A binder for this site on the C-terminal domain of a Cyanophyceae CdiA tRNA nuclease had to complement a chemically mixed surface, where exposed aromatic rings lay among many basic side chains and a pair of aspartates. All structures and binding effects reported here were computed, and none was measured in a laboratory.

Target sequence: MDSINQKRQQYEAAGLEYEKYYFDERTGGYVLIHQGHNRNEGFESEVSVAKAFARRGYQVELVNEQGEEGQRQFDALVNGEPWEFKELTSKARNVKNAIQKGIKIAKYQAPRIAYHINREADTRLINAGIKNALFWDDDQKITLVAVVRSGTLQVLSREDIDNGKLFG

Starting sequence of the 72-residue minibinder: MSKAERRALRAAYKEIVRELRAIFTRAVSGNPELARALAEAYGLSEEDAIDAAFDDLIDKYFPDIINFDFDD

All changes were made in the binder, and each variant was compared with the parent sequence, the best design up to that point.

The variant with R to L at position 10 and D to W at position 48 was predicted to associate far less readily than the parent sequence. R10 had rested on target F135, while D48 in helix 3 had touched target Y108 and paired with target K141. Tryptophan could not supply that negative charge, but no reliable binding arrangement emerged to show which change mattered.

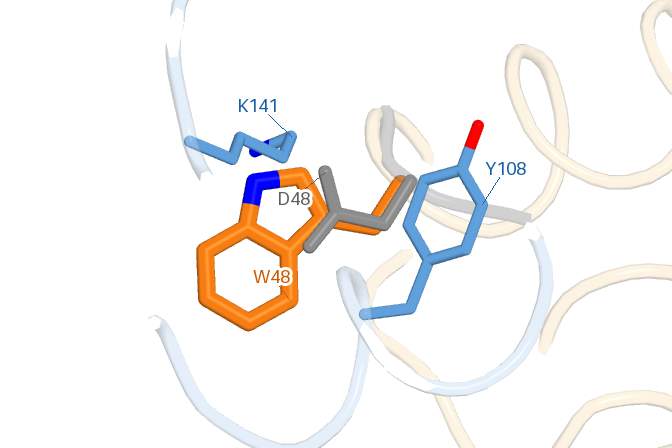
D to W at position 48, overlaid on the parent pose near target Y108 and K141, with the old side chain gray, the new one orange and target residues blue. Only one of the repeated predictions is pictured each time, with dashes for its possible hydrogen bonds; the discussion ignores those that don't recur across predictions.

With D to L at position 48, D to W at 51, D to V at 55 and D to E at 72, predicted binding fell sharply. The three helix 3 aspartates had all contacted target Y108, with D55 hydrogen bonding to it. Making this face hydrophobic may have suited its charged surroundings poorly, although the complex could not be modelled with confidence.

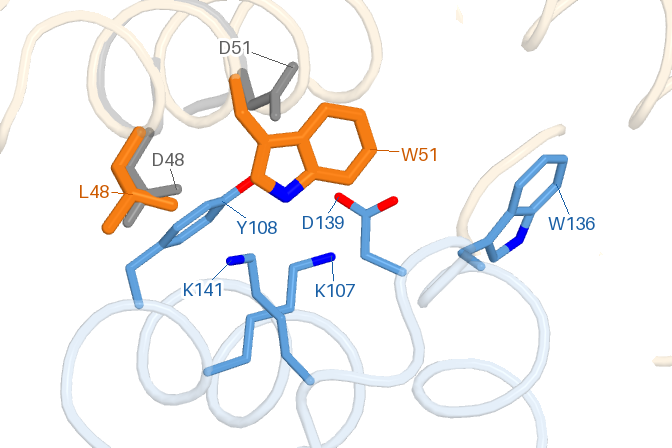
D to W at position 51 and D to L at 48, overlaid on the parent pose near target Y108, D139 and K141.

Computed binding deteriorated greatly after R to K at position 18, K to L at 60, I to D at 66 and N to D at 67. In helix 4, I66 had lain against target W136 and N67 against target N97, while their backbones hydrogen bonded to the target. A carboxylate was probably a poor partner for the tryptophan ring, but the variant's placement was uncertain.

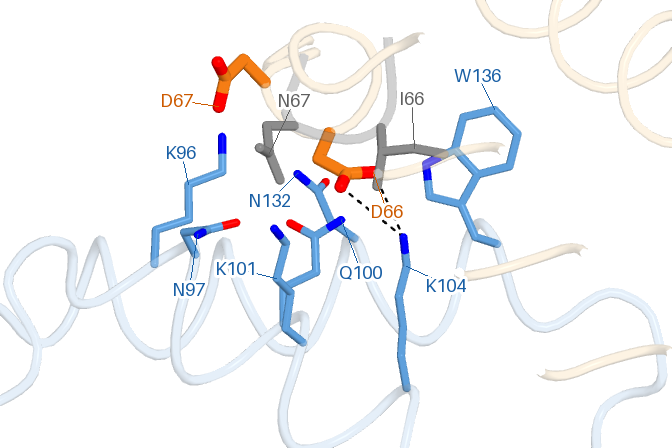
I to D at position 66 and N to D at 67, near target K96, N97, Q100 and W136.

Following G to S at position 43, L to N at 44, A to E at 52 and F to L at 70, the modelled complex was much less stable. The binder shifted to a different pose, losing the G43 backbone bond to target R72, the packing of L44 and A52 on target Y108, and that of F70 on target F135 and W136.

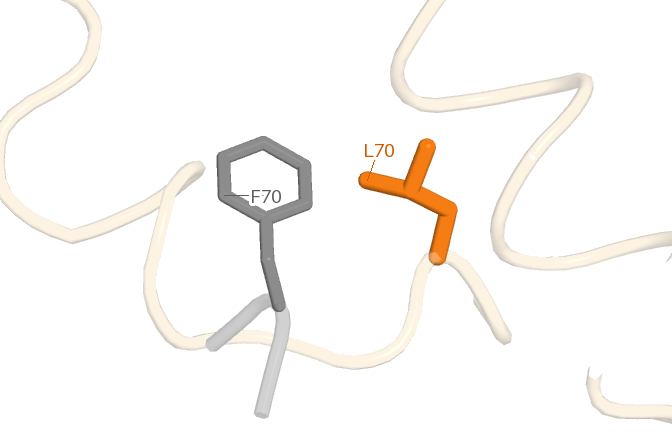
F to L at position 70, with the parent overlaid on the new pose and no target residue close enough to draw.

A variant combining D to Q at position 59, I to F at 65, F to S at 68 and D to E at 71 was predicted to associate far less readily. Q59 lost the salt bridge to target K104, and F65 only grazed target W136, where isoleucine had packed. S68 kept the backbone bond to target N132, and E71 gained a salt bridge to target K131, evidently without offsetting the losses.

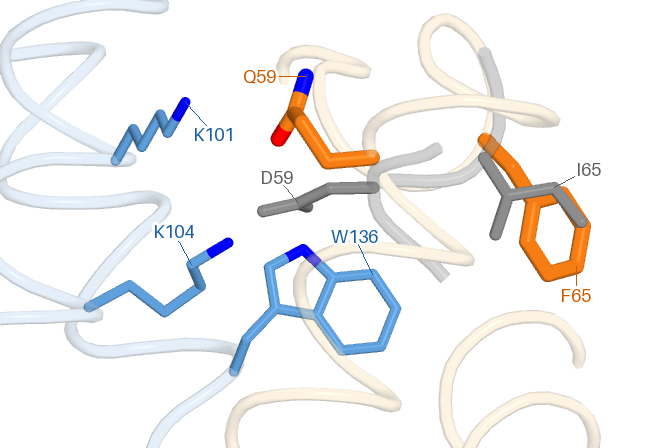
D to Q at position 59 and I to F at 65, near target K101, K104 and W136.

With Y to A at position 13, E to K at 40, A to M at 52 and F to W at 70, predicted binding rose, and this variant became the parent sequence. Alanine 52 had reached only target Y108, whereas the long, flexible methionine also met target R72 and I105. W70 stayed on target F135 and W136 and added a backbone bond to target N132. Positions 13 and 40 remained peripheral, so fuller packing was a plausible explanation, though no change was isolated.

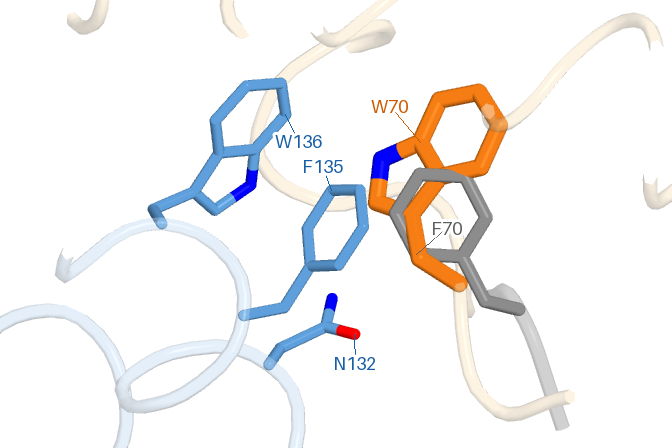
F to W at position 70, beside target N132, F135 and W136.

Modelled binding deteriorated severely after V to I at position 17 and D to G at 69. V17 in helix 1 had packed against target W136, while D69 had only brushed target N132. Crowding by isoleucine or a loosened tail could have been responsible, but no dependable pose was available to distinguish them.

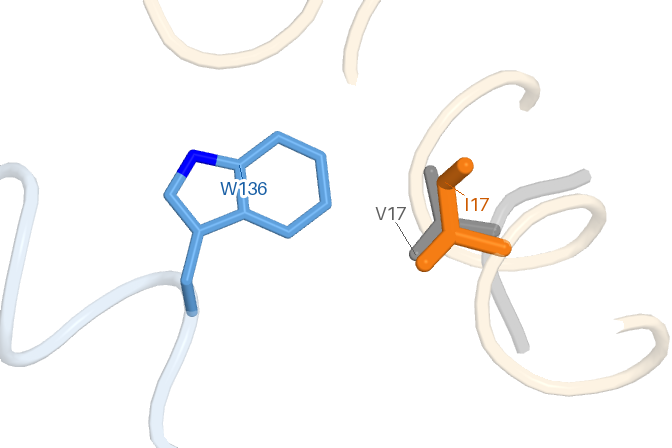
V to I at position 17, beside target W136.

Following K to G at position 14, D to E at 55, N to K at 67 and W to F at 70, the complex was predicted to be less stable. K14 had lain across target F135 and W136, hydrogen bonded to the F135 backbone and paired with target D138; glycine retained almost none of this. F70 left the aromatic pair for target K131. These losses apparently outweighed a new salt bridge from E55 to target K107, while K67 preserved the asparagine's contacts.

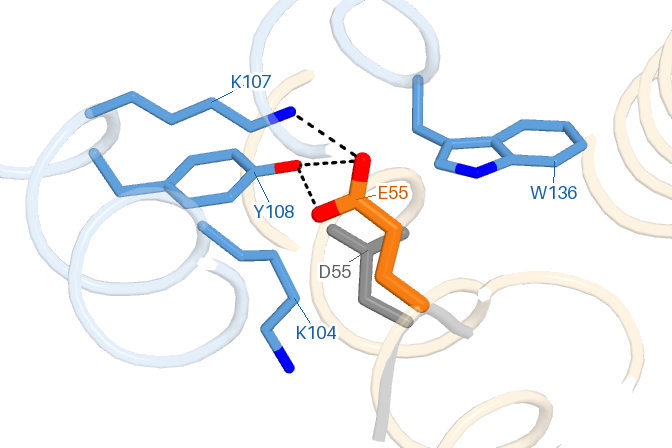
D to E at position 55, near target K104, K107 and Y108.

The variant with L to A at position 34 and Y to E at 61 was predicted to associate more readily and was carried forward as the parent sequence. Neither position, in helices 2 and 3 respectively, contacted the target consistently before or after. Binder D71 gained packing against target K131, but the contacts did not otherwise explain the improvement.

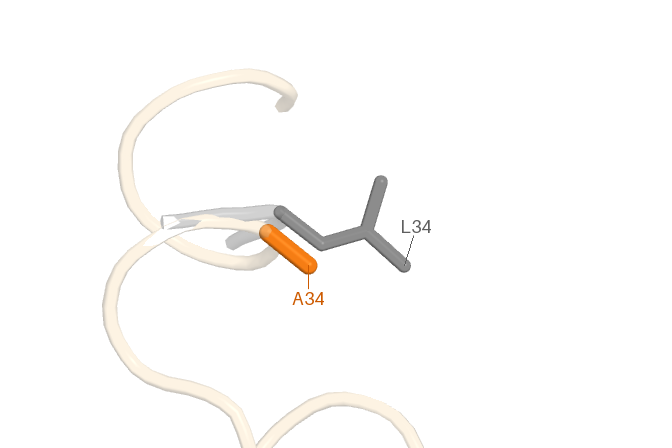
L to A at position 34, with no target residue close enough to draw.

With R to V at position 18, K to Y at 40, L to F at 44 and D to S at 55, computed binding fell steeply. V18 could not keep arginine's salt bridge to target D138, although binder R21 formed one. F44 exchanged target R72 for Q109, and S55 hydrogen bonded to target K104 instead of Y108. Binder W70 also lost its hold on target N132 and F135, suggesting a disturbance beyond the changed positions.

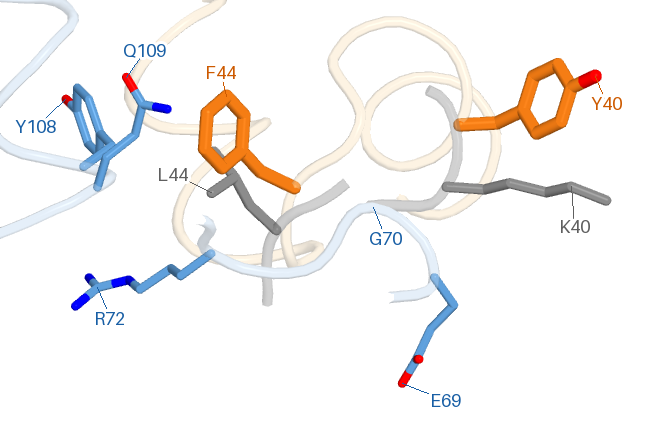
L to F at position 44 and K to Y at 40, near target G70, R72, Y108 and Q109.

Predicted binding deteriorated greatly after A to L at position 34, I to D at 66, N to D at 67 and W to F at 70. D66 hydrogen bonded to target Q100 and W136 but no longer packed on the ring, and D67 and F70 made no persistent contact. Both variants with this aspartate pair had fared much worse, consistent with a need for nonpolar cover on target W136.

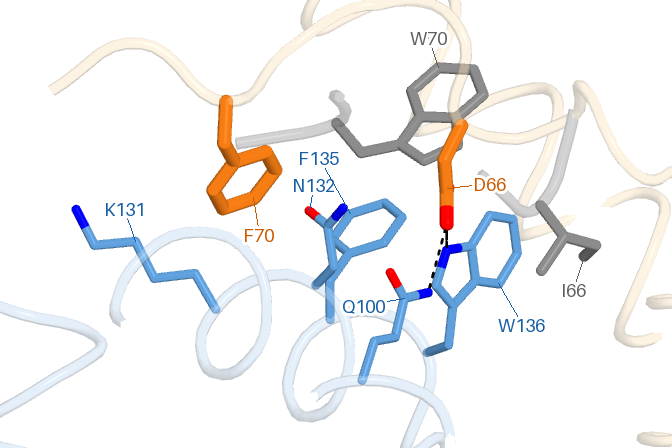
I to D at position 66 and W to F at 70, with the parent overlaid on the new pose near target Q100, N132, F135 and W136.

Following D to A at position 55, D to S at 59, D to E at 69 and D to S at 71, the modelled complex was about equally stable, and the parent sequence was retained. The hydrogen bond to target Y108 and salt bridges to target K104 and K131 disappeared. E69, however, packed on target K96 and paired with target R124. The lost polar contacts therefore seemed either modest in value or replaceable.

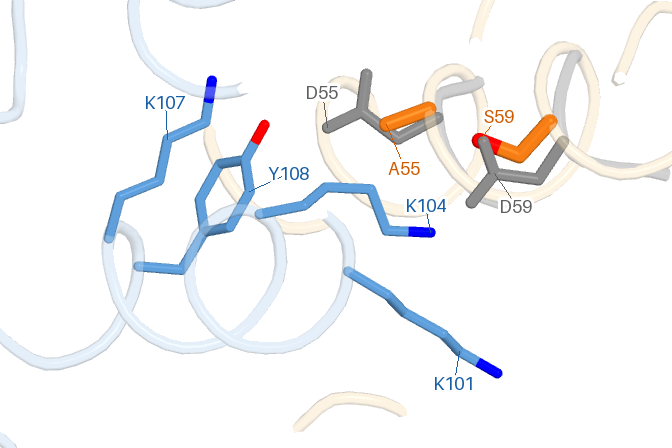
D to A at position 55 and D to S at 59, near target K104, K107 and Y108.

A variant carrying R to L at position 18, K to I at 40, D to N at 51 and D to V at 69 was predicted to associate less readily. N51 turned a like-charge approach to target D139 into a hydrogen bond, but binder E47 now lay near that same charge. V69 packed on target K96. L18 lost the salt bridge to target D138, and its replacement by binder R21 may have been insufficient.

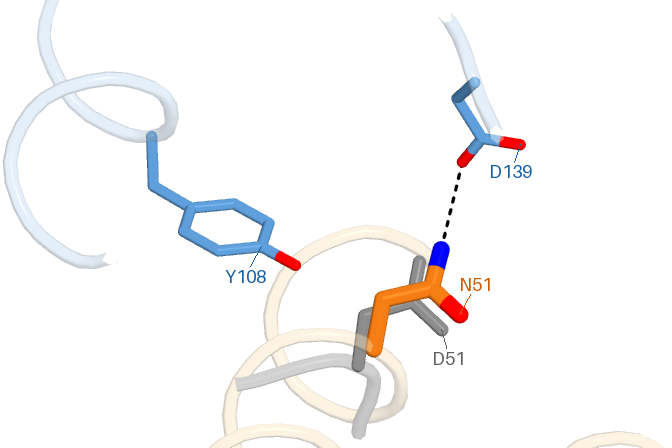
D to N at position 51, beside target Y108 and D139.

With W to F at position 70 and D to L at 71, predicted binding fell. The smaller ring still met target F135 and W136 but lost its packing and backbone bond at target N132. L71 touched target K131 without the former salt bridge. Since serine had been tolerated at 71 alongside other changes, the loss of tryptophan was the likelier cause.

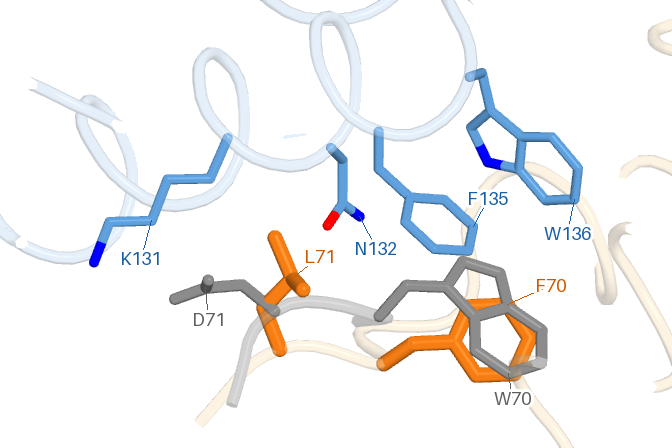
W to F at position 70 and D to L at 71, near target K131, N132, F135 and W136.

Computed binding improved after R to K at position 6, R to A at 10, D to M at 59 and D to V at 71, making this the new parent sequence. V71 packed on target K131 and F135, and binder D72 gained a backbone bond to target K131. A10 still touched target F135, while K6 and M59 made no lasting contact. Closer packing of the tail may have outweighed the salt bridges surrendered at 59 and 71.

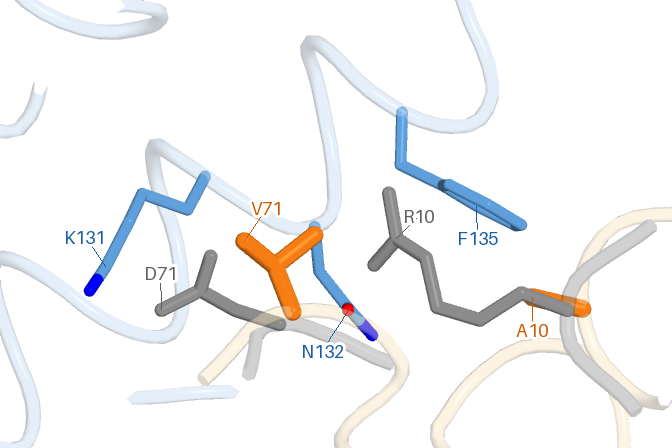
D to V at position 71 and R to A at 10, near target K131, N132 and F135.

Following Y to L at position 42, I to A at 65, D to R at 69 and W to F at 70, the complex was predicted to be far less stable. Y42 had made a backbone bond to target R72, I65 had grazed target W136, and D69 had paired with target K96. Charge reversal beside that lysine and the smaller ring at 70 were plausible liabilities, but no convincing pose was obtained.

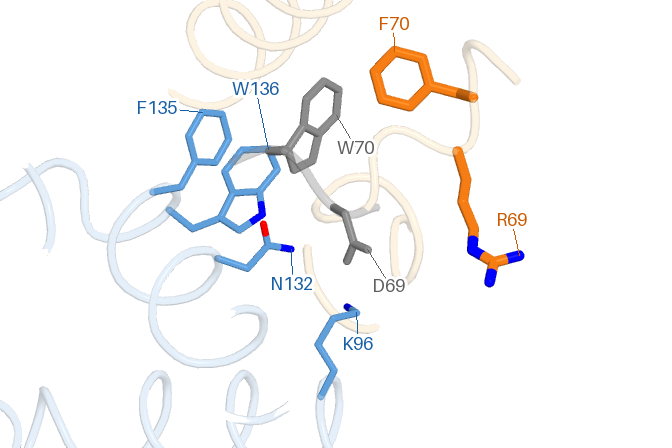
W to F at position 70 and D to R at 69, overlaid on the parent pose near target K96, N132, F135 and W136.

The best design overall combined the three accepted sets of changes and was predicted, with a confidently modelled interface, to bind far better than the starting sequence.

Final sequence: MSKAEKRALAAAAKEIVRELRAIFTRAVSGNPEAARALAKAYGLSEEDAIDMAFDDLIMKEFPDIINFDWVD

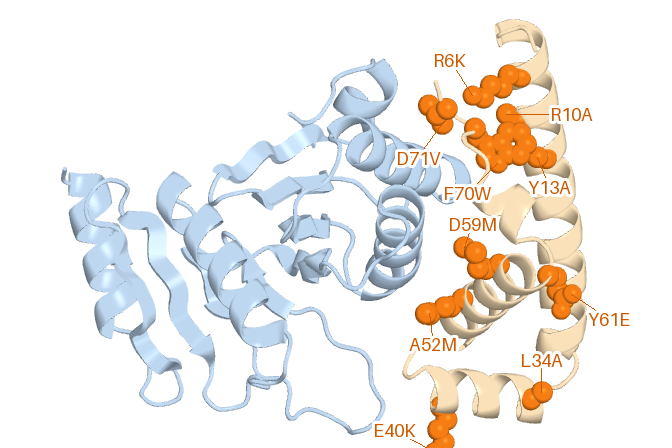
The final complex, with the target pale blue, the binder pale orange and side chains differing from the start as orange spheres.

The predictions favored nonpolar cover on two aromatic patches, although changes were always tested in groups. Target F135 and W136 were served by binder V17, I66, W70 and V71, and target Y108 by L44 and the flexible M52. Around these, the favored designs kept basic K14 and R18 toward target D138, and acidic D48 and D69 toward target K141 and K96. Backbone hydrogen bonds secured positions 42 and 43 to target R72 and the binder's tail to target K96, Q100, K131 and N132. Acids at 59 and 71 appeared dispensable. The predictions argued against aspartates at 66 and 67, smaller side chains at 70, loss of positive charge at 14 or 18, and large hydrophobic replacements at 48.